# Fitting an antibody to a HicB family protein

A tyrosine on a β-strand, with glutamates nearby, marks this site on a predicted nuclease of the RNase H fold (HicB family) from Hyphomicrobiales.

Target sequence: MTVTYTIHLRPEPEGGFTVLVPALPEVVSYGETREEAVEHGREAIQAVLEYYDAEGIARPEDVVPLVERVTVAA

Starting antibody Fv: VH: EVQLVQSGAEVKKPGESLKISCQAFGYKSTHYQIEWIRQMPGQGLEWIGLIYPEESRTNYNENFKGQATLSADKSSSTAYLQWSSLKASDTAMYFCARSDGYSVASRIADYWGQGTMVTVSS VL: DVVMTQTPLSLPVTPGEPASISCTSGQSVSENSLFVVPHWYLQKPGQSPKLLIYKTSNRASGVPDRFSGSGSGTDFTLKISRVEAEDVGVYFCSQSRIFTATFGQGTKLEIK

Here is the predicted structure of the unmutated complex.
């Protein structure tokens, strides 16, 4: 049985990606590459869900933000 | 080089409040958190809480909820610890530390500030 | 909360001899412990704590190889193969489980 959570990858000025999880705002992870960031995000999500299960805290539903691009005058 | 610089020592009376600062230098990445730890004279380390400055998210040691308040100013790369209604038993060295944010399950405090001595006496 | 228990609390050592510090994790209110991945810090006299060993066995940058960490489950050990005068201070083990952290009581290492 698997569950899916949305992650944000935010590029850092010094390289790498910060990983945030909209449904799990406590999670902050990081990877030097996109692939590493996704893997570290997966590990962090798993750790938090196991903690929630152990503590009897309900798992939140996934949060899927809408993302829009807008063009403005420069 | 990463460095955390804390505000200077303070002498307080019981019932007064405290606000100490921790300014971070030498890194730009936004995944790091700032943790606060205190050490009473001759004693061990007590974790107070953490703040993730990018999102202003805090987590506290249950023993200090209602007393400690953590905040941050991203523009100055400065975190703050506020303590309301000080008691003599709050006399301690207060440290800030940067935690590596790539694993929420095993945060690593890799750089510590120099400490702020707070003395609370009548 | 996870309780970290250190032994010994006081450790006098003759220079050049080995030293060993034990850290044991336990629950104060629950038997469930999903993650205990300890770190070790050294606080030299008059200084802030500094990271020594992270994730059980990894030496922090600049830490001599005479320091080693090991362990699994609930039992963890910090070893110094040959103690030097500069190693004097208080050693703390710690854990950071998800959103909290706790420290052991500290082990004061002194030269006899």
């Amino acid at each position: 049985m698997t569950v899916t959570y949305t992650i944000h990858l935010r590029p850092e000025p010094e390289g790498g990606f910060t990983v945030l999880v909209p449904a799990l705002p406590e999670v902050v992870s990081y990877g030097e590459t996109r692939e590493e960031a996704v893997e570290h995000g997966r590990e962090a999500i798993q750790a938090v869900l196991e903690y929630y299960d152990a503590e009897g805290i309900a798992r939140p539903e996934d949060v899927v933000p809408l993302v829009e691009r807008v063009t403005v005058a420069a | 080089e990463v460095q955390l610089v804390q505000s200077g020592a303070e002498v307080k009376k019981p019932g007064e409040s405290l606000k100490i600062s921790c300014q971070a230098f030498g890194y730009k990445s936004t995944h790091y958190q700032i943790e606060w730890i205190r050490q009473m004279p001759g004693q061990g380390l007590e974790w107070i809480g953490l703040i993730y400055p990018e999102e202003s998210r805090t987590n506290y040691n249950e023993n200090f909820k209602g007393q400690a308040t953590l905040s941050a100013d991203k523009s100055s790369s400065t975190a703050y610890l506020q303590w309301s209604s000080l008691k003599a038993s709050d006399t301690a060295m207060y440290f800030c530390a940067r935690s590596d944010g790539y694993s929420v399950a095993s945060r690593i405090a890799d750089y510590w500030g120099q400490g702020t001595m707070v003395t609370v006496s009548s | 909360d996870v309780v970290m228990t250190q032994t010994p609390l006081s450790l006098p050592v003759t220079p050049g001899e080995p030293a060993s510090i034990s850290c044991t994790s336990g629950q104060s209110v629950s038997e469930n412990s999903l993650f205990v991945v300890p770190h070790w810090y050294l606080q030299k006299p008059g200084q802030s704590p500094k990271l020594l060993i992270y994730k059980t066995s990894n030496r922090a940058s600049g830490v001599p190889d005479r320091f080693s960490g090991s362990g699994s489950g609930t039992d963890f050990t910090l070893k110094i193969s040959r103690v030097e005068a500069e190693d004097v201070g208080v050693y703390f083990c710690s854990q950071s489980r998800i959103f909290t952290a706790t420290f052991g009581q500290g082990t004061k290492l002194e030269i006899k």

All structures and binding effects here are computed, not measured. Antibody residues are marked VH or VL and numbered sequentially along each chain; unmarked residues are the target's. Each mutant is made from and compared with the reference, the best design so far.

## Mutant 1

VH Ser29 hydrogen-bonds Glu14 through its backbone, and VH Gly101 grazes Val28, Ser29 and Tyr30. What follows from VH serine 29 to glycine with VH glycine 101 to aspartate?

Prediction: Computed binding drops sharply, leaving no reliable pose. Aspartate may suit this acidic neighborhood poorly.

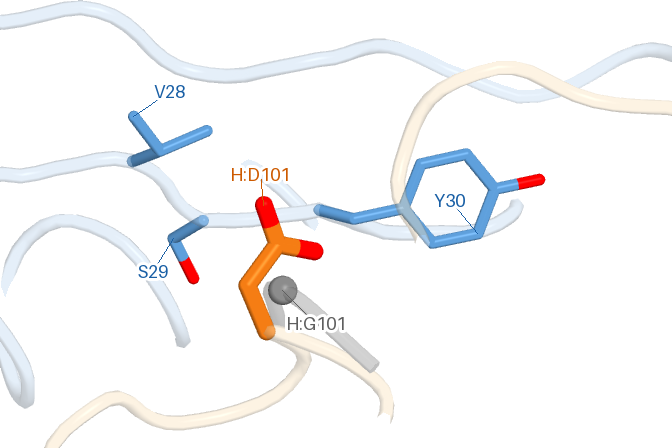
VH glycine 101 (gray) to aspartate (orange), beside target Val28, Ser29 and Tyr30 (blue). In every panel, a dashed line is a polar contact in that particular model; the text follows the consensus of the predictions, so the two can differ.

## Mutant 2

VH Arg57 hydrogen-bonds the Pro25 and Glu26 backbones; VL Phe35 has no lasting contact. How do VH arginine 57 to leucine and VL phenylalanine 35 to tryptophan fare?

Prediction: The mutant is predicted to bind worse. Leucine still touches Glu26, but its side chain cannot donate hydrogen bonds, a likely cost.

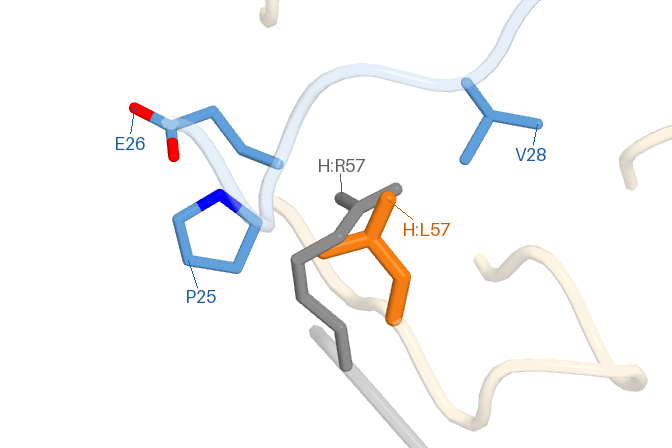
VH arginine 57 to leucine, near Pro25, Glu26 and Val28.

## Mutant 3

VH Tyr27 brushes Glu14. What happens with VH tyrosine 27 to arginine and, out of steady contact, VL phenylalanine 35 to isoleucine?

Prediction: Predicted binding is far weaker, with no dependable pose. Such sparse contacts do not explain it.

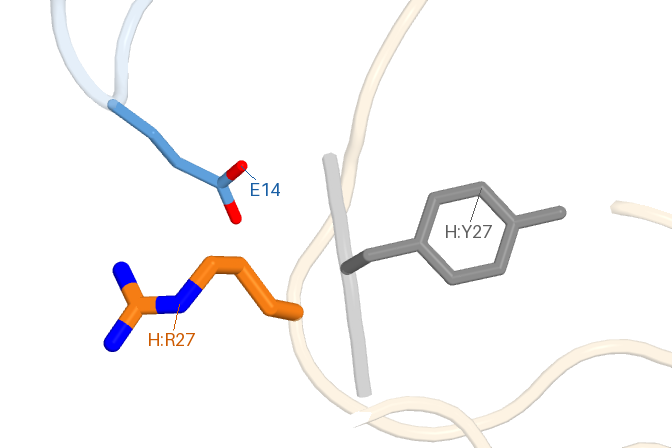
VH tyrosine 27 to arginine, overlaid on the earlier pose near Glu14.

## Mutant 4

VH Arg57 holds the Pro25 and Glu26 backbones, while VH Ser103 skims Ser29. What about VH arginine 57 to phenylalanine with VH serine 103 to histidine?

Prediction: This mutant is far inferior by the score and cannot be placed reliably. Losing arginine's hydrogen bonds may again contribute.

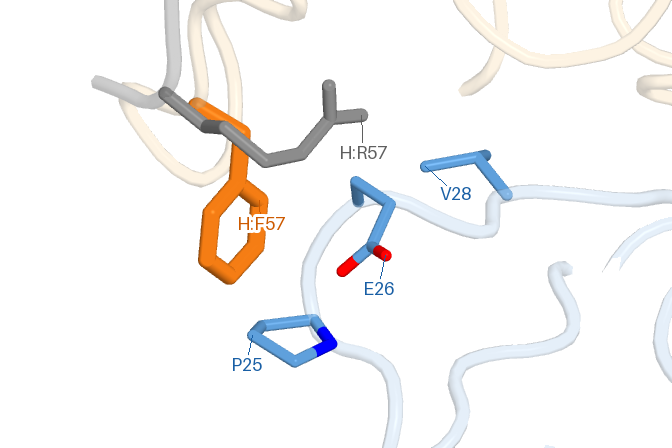
VH arginine 57 to phenylalanine, near Pro25, Glu26 and Val28.

## Mutant 5

VH His31 rests against Thr18 and Tyr30; VH Gly101 grazes Val28 through Tyr30. What do VH histidine 31 to arginine and VH glycine 101 to lysine do?

Prediction: Computed binding goes up, and both are kept. In a shifted pose, arginine hydrogen-bonds Tyr30 and forms a salt bridge with Glu32, while lysine lies along Val28 through Tyr30. Long, positive side chains probably suit this strand and its acidic neighbors.

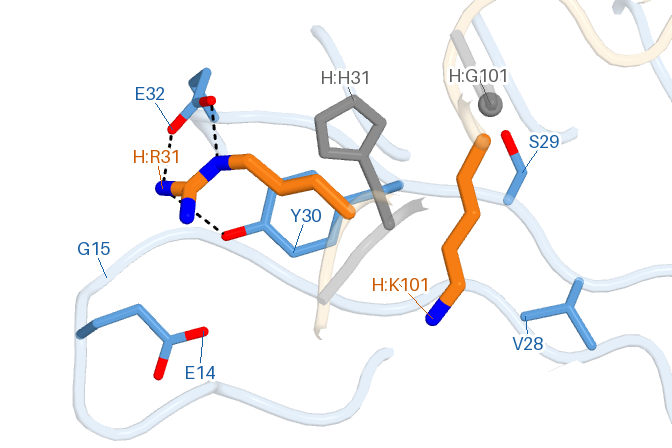
VH histidine 31 to arginine and glycine 101 to lysine near Tyr30 and Glu32, with the old binder overlaid on the new pose.

## Mutant 6

VH Val104 contacts Ser29 and Ala44, VL Val29 brushes Glu55, and VL Leu34 meets Glu50, Tyr51 and Ala54. How do VH valine 104 to asparagine, VL valine 29 to arginine and VL leucine 34 to phenylalanine fare?

Prediction: Predicted binding is weaker. Asparagine hydrogen-bonds the Val28 backbone, but both VL positions lose contact, which may outweigh that gain.

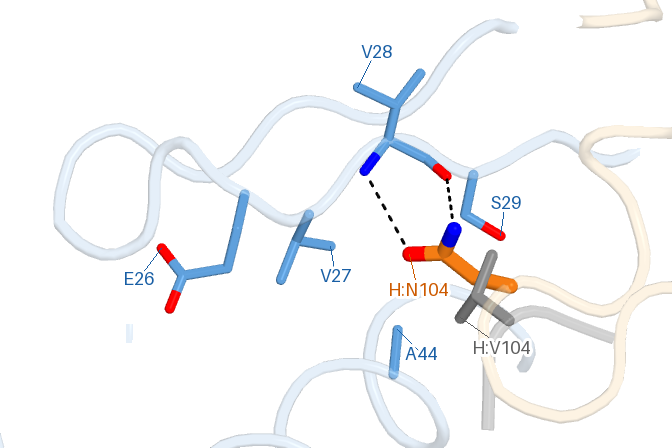
VH valine 104 to asparagine, near Val28, Ser29 and Ala44.

## Mutant 7

VH Lys28 just reaches Glu14, as VH Ala105 does Ala47. What comes of VH lysine 28 to histidine with VH alanine 105 to asparagine?

Prediction: Computed binding goes down. Histidine settles against Glu14, but asparagine gains nothing, and lost VL contacts with Ala54 may tip the balance.

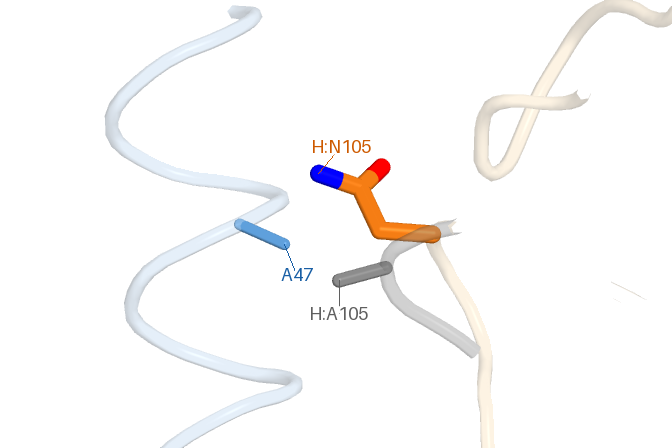
VH alanine 105 to asparagine, beside Ala47.

## Mutant 8

VH Tyr102 contacts Tyr30, Glu32 and His40, VH Ser103 has no steady partner, and VL Ile98 touches Glu26, Val27, Ala44 and Val48. What about VH tyrosine 102 to lysine, VH serine 103 to arginine and VL isoleucine 98 to proline?

Prediction: The mutant is predicted to bind better and becomes the reference. Lysine forms a salt bridge with Glu32 and arginine another with Glu43, while proline sits against Ala47 and Val48. Charge pairing plausibly helps, though no substitution is tested alone.

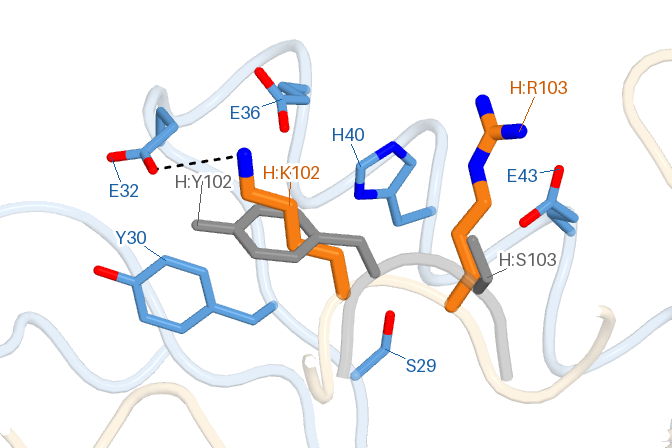
VH tyrosine 102 to lysine and serine 103 to arginine, near Glu32, His40 and Glu43.

## Mutant 9

VH Tyr52 touches Val28, VH Lys101 hydrogen-bonds Thr18, and VL Phe99 contacts Glu26, Val48 and Tyr51. What follows from VH tyrosine 52 to valine, VH lysine 101 to glutamine and VL phenylalanine 99 to methionine?

Prediction: Predicted binding is much weaker, and no trustworthy pose emerges. Removing two aromatic rings and a charge probably strips away too much.

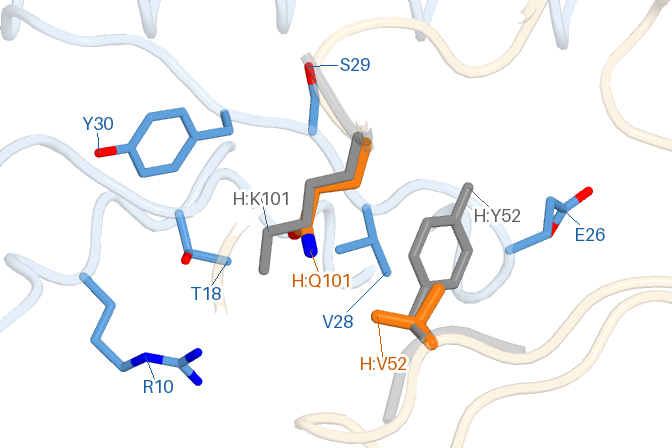
VH lysine 101 to glutamine and tyrosine 52 to valine, near Thr18, Val28 and Tyr30.

## Mutant 10

VH Lys28 grazes Glu14, VH Arg103 pairs with Glu43, and VL Ser33 lacks a partner. How do VH lysine 28 to leucine, VH arginine 103 to lysine and VL serine 33 to glycine fare?

Prediction: Computed binding is about unchanged, so the reference stays. Lysine preserves the Glu43 salt bridge, suggesting that either positive residue serves.

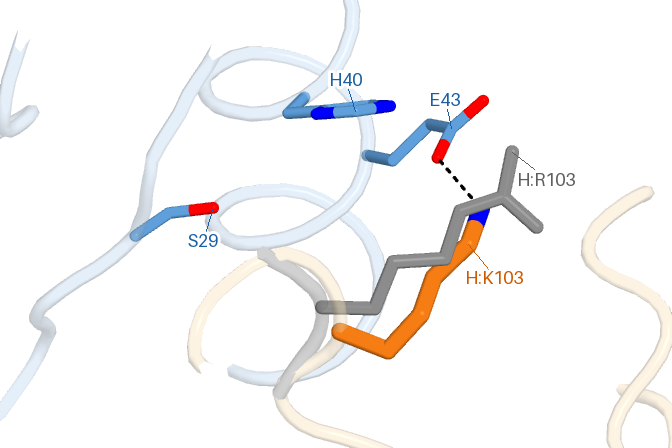
VH arginine 103 to lysine, near His40 and Glu43.

## Mutant 11

VH Glu55 forms a salt bridge with Arg10; VH Lys101 contacts Thr18, Val28 and Tyr30. What happens with VH glutamate 55 to isoleucine and VH lysine 101 to phenylalanine?

Prediction: The mutant is predicted to bind far worse. Phenylalanine lies along Val28 through Tyr30, but that packing apparently cannot replace the Arg10 bridge and Thr18 hydrogen bond.

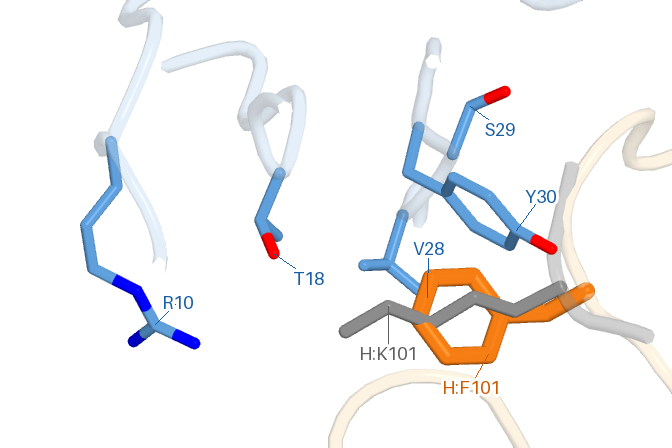
VH lysine 101 to phenylalanine, near Thr18, Val28 and Tyr30.

## Mutant 12

VH Tyr52 meets Val28, VH Glu55 pairs with Arg10, and VL Leu34 touches Glu43. What do VH tyrosine 52 to glutamate, VH glutamate 55 to serine and VL leucine 34 to isoleucine do?

Prediction: Computed binding falls steeply. All three positions keep faint contact at most. A second large drop on removing VH Glu55 suggests that its bridge matters.

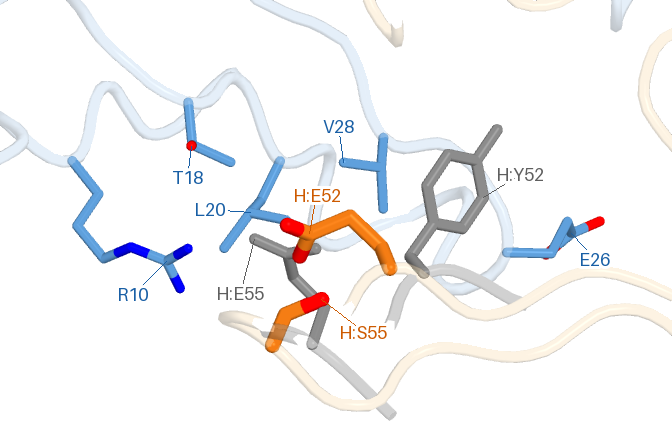
VH glutamate 55 to serine and tyrosine 52 to glutamate, near Arg10 and Val28.

## Mutant 13

VL Leu34 touches Glu43, and VL Phe35 now rests on Ala47 and Glu50. What about VL leucine 34 to arginine with VL phenylalanine 35 to arginine?

Prediction: The mutant is roughly level by the score and is not kept. VL Arg34 forms a salt bridge with Glu50 while VL Arg35 loses contact, perhaps an even trade.

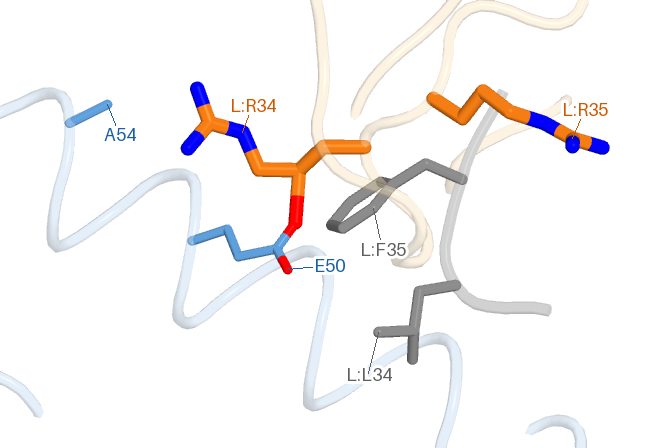
VL leucine 34 and phenylalanine 35 to arginine near Glu50 and Ala54, with the old binder overlaid on the new pose.

## Mutant 14

Neither VH Ala105 nor VL Glu31 consistently touches the target. What comes of VH alanine 105 to valine with VL glutamate 31 to glycine?

Prediction: Predicted binding is stronger, and both carry forward. Valine reaches Glu43, and VH Lys102 gains a backbone-to-backbone hydrogen bond with Tyr30. Added packing or less negative charge may be responsible.

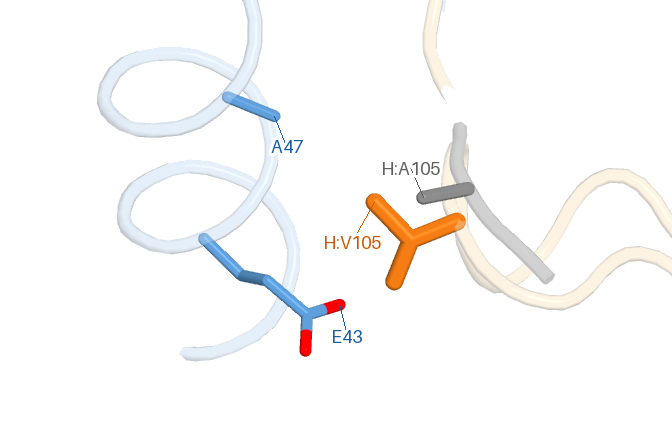
VH alanine 105 to valine, near Glu43 and Ala47.

## Mutant 15

VL Gly31 has no steady partner, while VL Pro98 sits on Ala47 and Val48. How do VL glycine 31 to alanine and VL proline 98 to alanine fare?

Prediction: The mutant is inferior by the score. VL Ala98 scarcely reaches those helix residues, so lost packing is a likely cause.

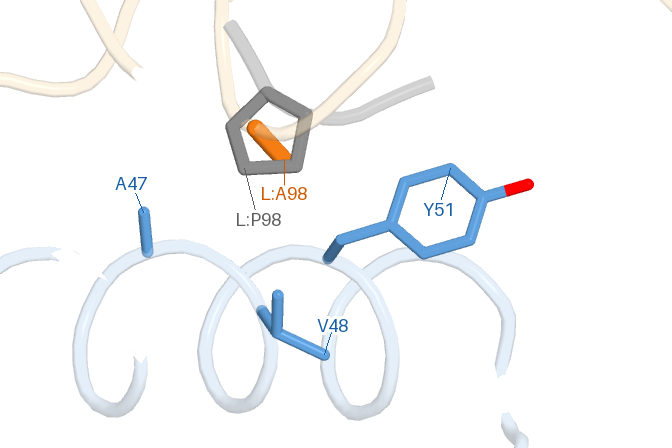
VL proline 98 to alanine, near Ala47, Val48 and Tyr51.

## Mutant 16

VL Ser30 brushes Glu50, VL Gly31 lacks contact, and VL Pro98 covers Ala47 and Val48. What follows from VL serine 30 to threonine, VL glycine 31 to serine and VL proline 98 to leucine?

Prediction: Computed binding goes down, despite a hydrogen bond from VL Ser31 to Glu50. Leucine keeps only Val48, and VH Asn59 loses its bond to the Glu26 backbone. Proline's compact ring may fit better than alanine or leucine, though both mutants also replace VL Gly31.

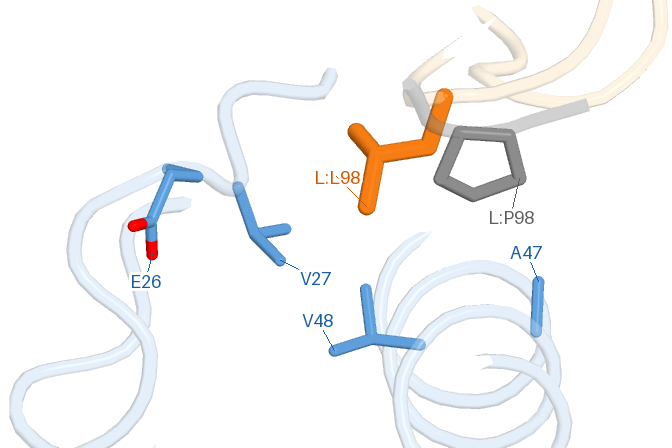
VL proline 98 to leucine, near Glu26, Ala47 and Val48.

## Mutant 17

What happens with VH glutamine 33 to arginine, VL valine 36 to proline and VL threonine 100 to serine, all at positions without lasting target contact?

Prediction: The mutant is superior by the score and becomes the reference. The new residues make no steady contact either, though VH Tyr52 gains a hydrogen bond to the Val28 backbone. The effect may be indirect, through loop shape.

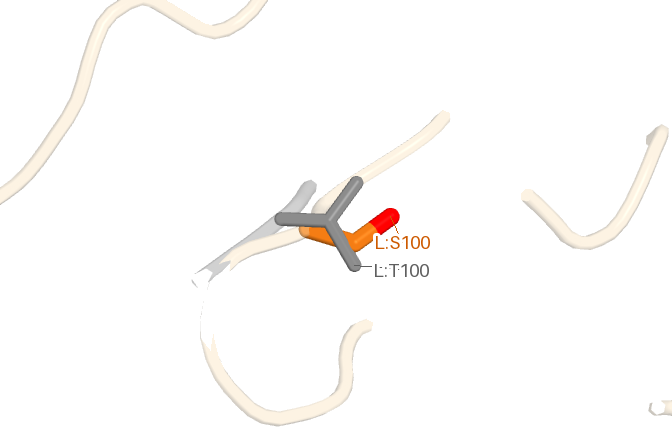
VL threonine 100 to serine, with no target residue close enough to draw.

## What this target wants

The best design is mutant 17, which also carries the substitutions of mutants 5, 8 and 14. It is predicted to bind far better than the start, with a confidently modelled interface.

Final sequence: VH: EVQLVQSGAEVKKPGESLKISCQAFGYKSTRYRIEWIRQMPGQGLEWIGLIYPEESRTNYNENFKGQATLSADKSSSTAYLQWSSLKASDTAMYFCARSDKKRVVSRIADYWGQGTMVTVSS VL: DVVMTQTPLSLPVTPGEPASISCTSGQSVSGNSLFPVPHWYLQKPGQSPKLLIYKTSNRASGVPDRFSGSGSGTDFTLKISRVEAEDVGVYFCSQSRPFSATFGQGTKLEIK

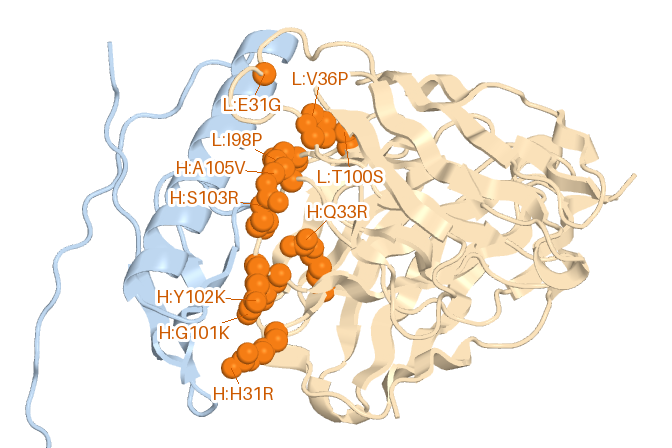
The final complex, with the target pale blue, the binder pale orange and side chains changed from the start as orange spheres.

The predictions favor long, positive side chains around Tyr30 and the nearby glutamates. VH Arg31 pairs with Glu14 and Glu32, VH Lys102 with Glu32, and arginine or lysine at VH 103 with Glu43, while VH Lys101 hydrogen-bonds Thr18. Arg10 takes an acidic partner, VH Glu55. Hydrogen-bonding side chains at VH Tyr52, VH Arg57 and VH Asn59 hold the backbone of Val28, Pro25 and Glu26, respectively.

Against the helices, the predictions favor nonpolar shapes: VH Val104 on Ala44, VH Val105 on Glu43, VL Leu34 and VL Pro98 on Ala47, and VL Phe99 on Val48 and Tyr51.

They disfavor hydrophobic replacements for VH Arg57 and the loss of VH Tyr52, VH Glu55, VH Lys101 or VL Pro98. Because every mutant combines substitutions, these preferences at single positions remain inferences.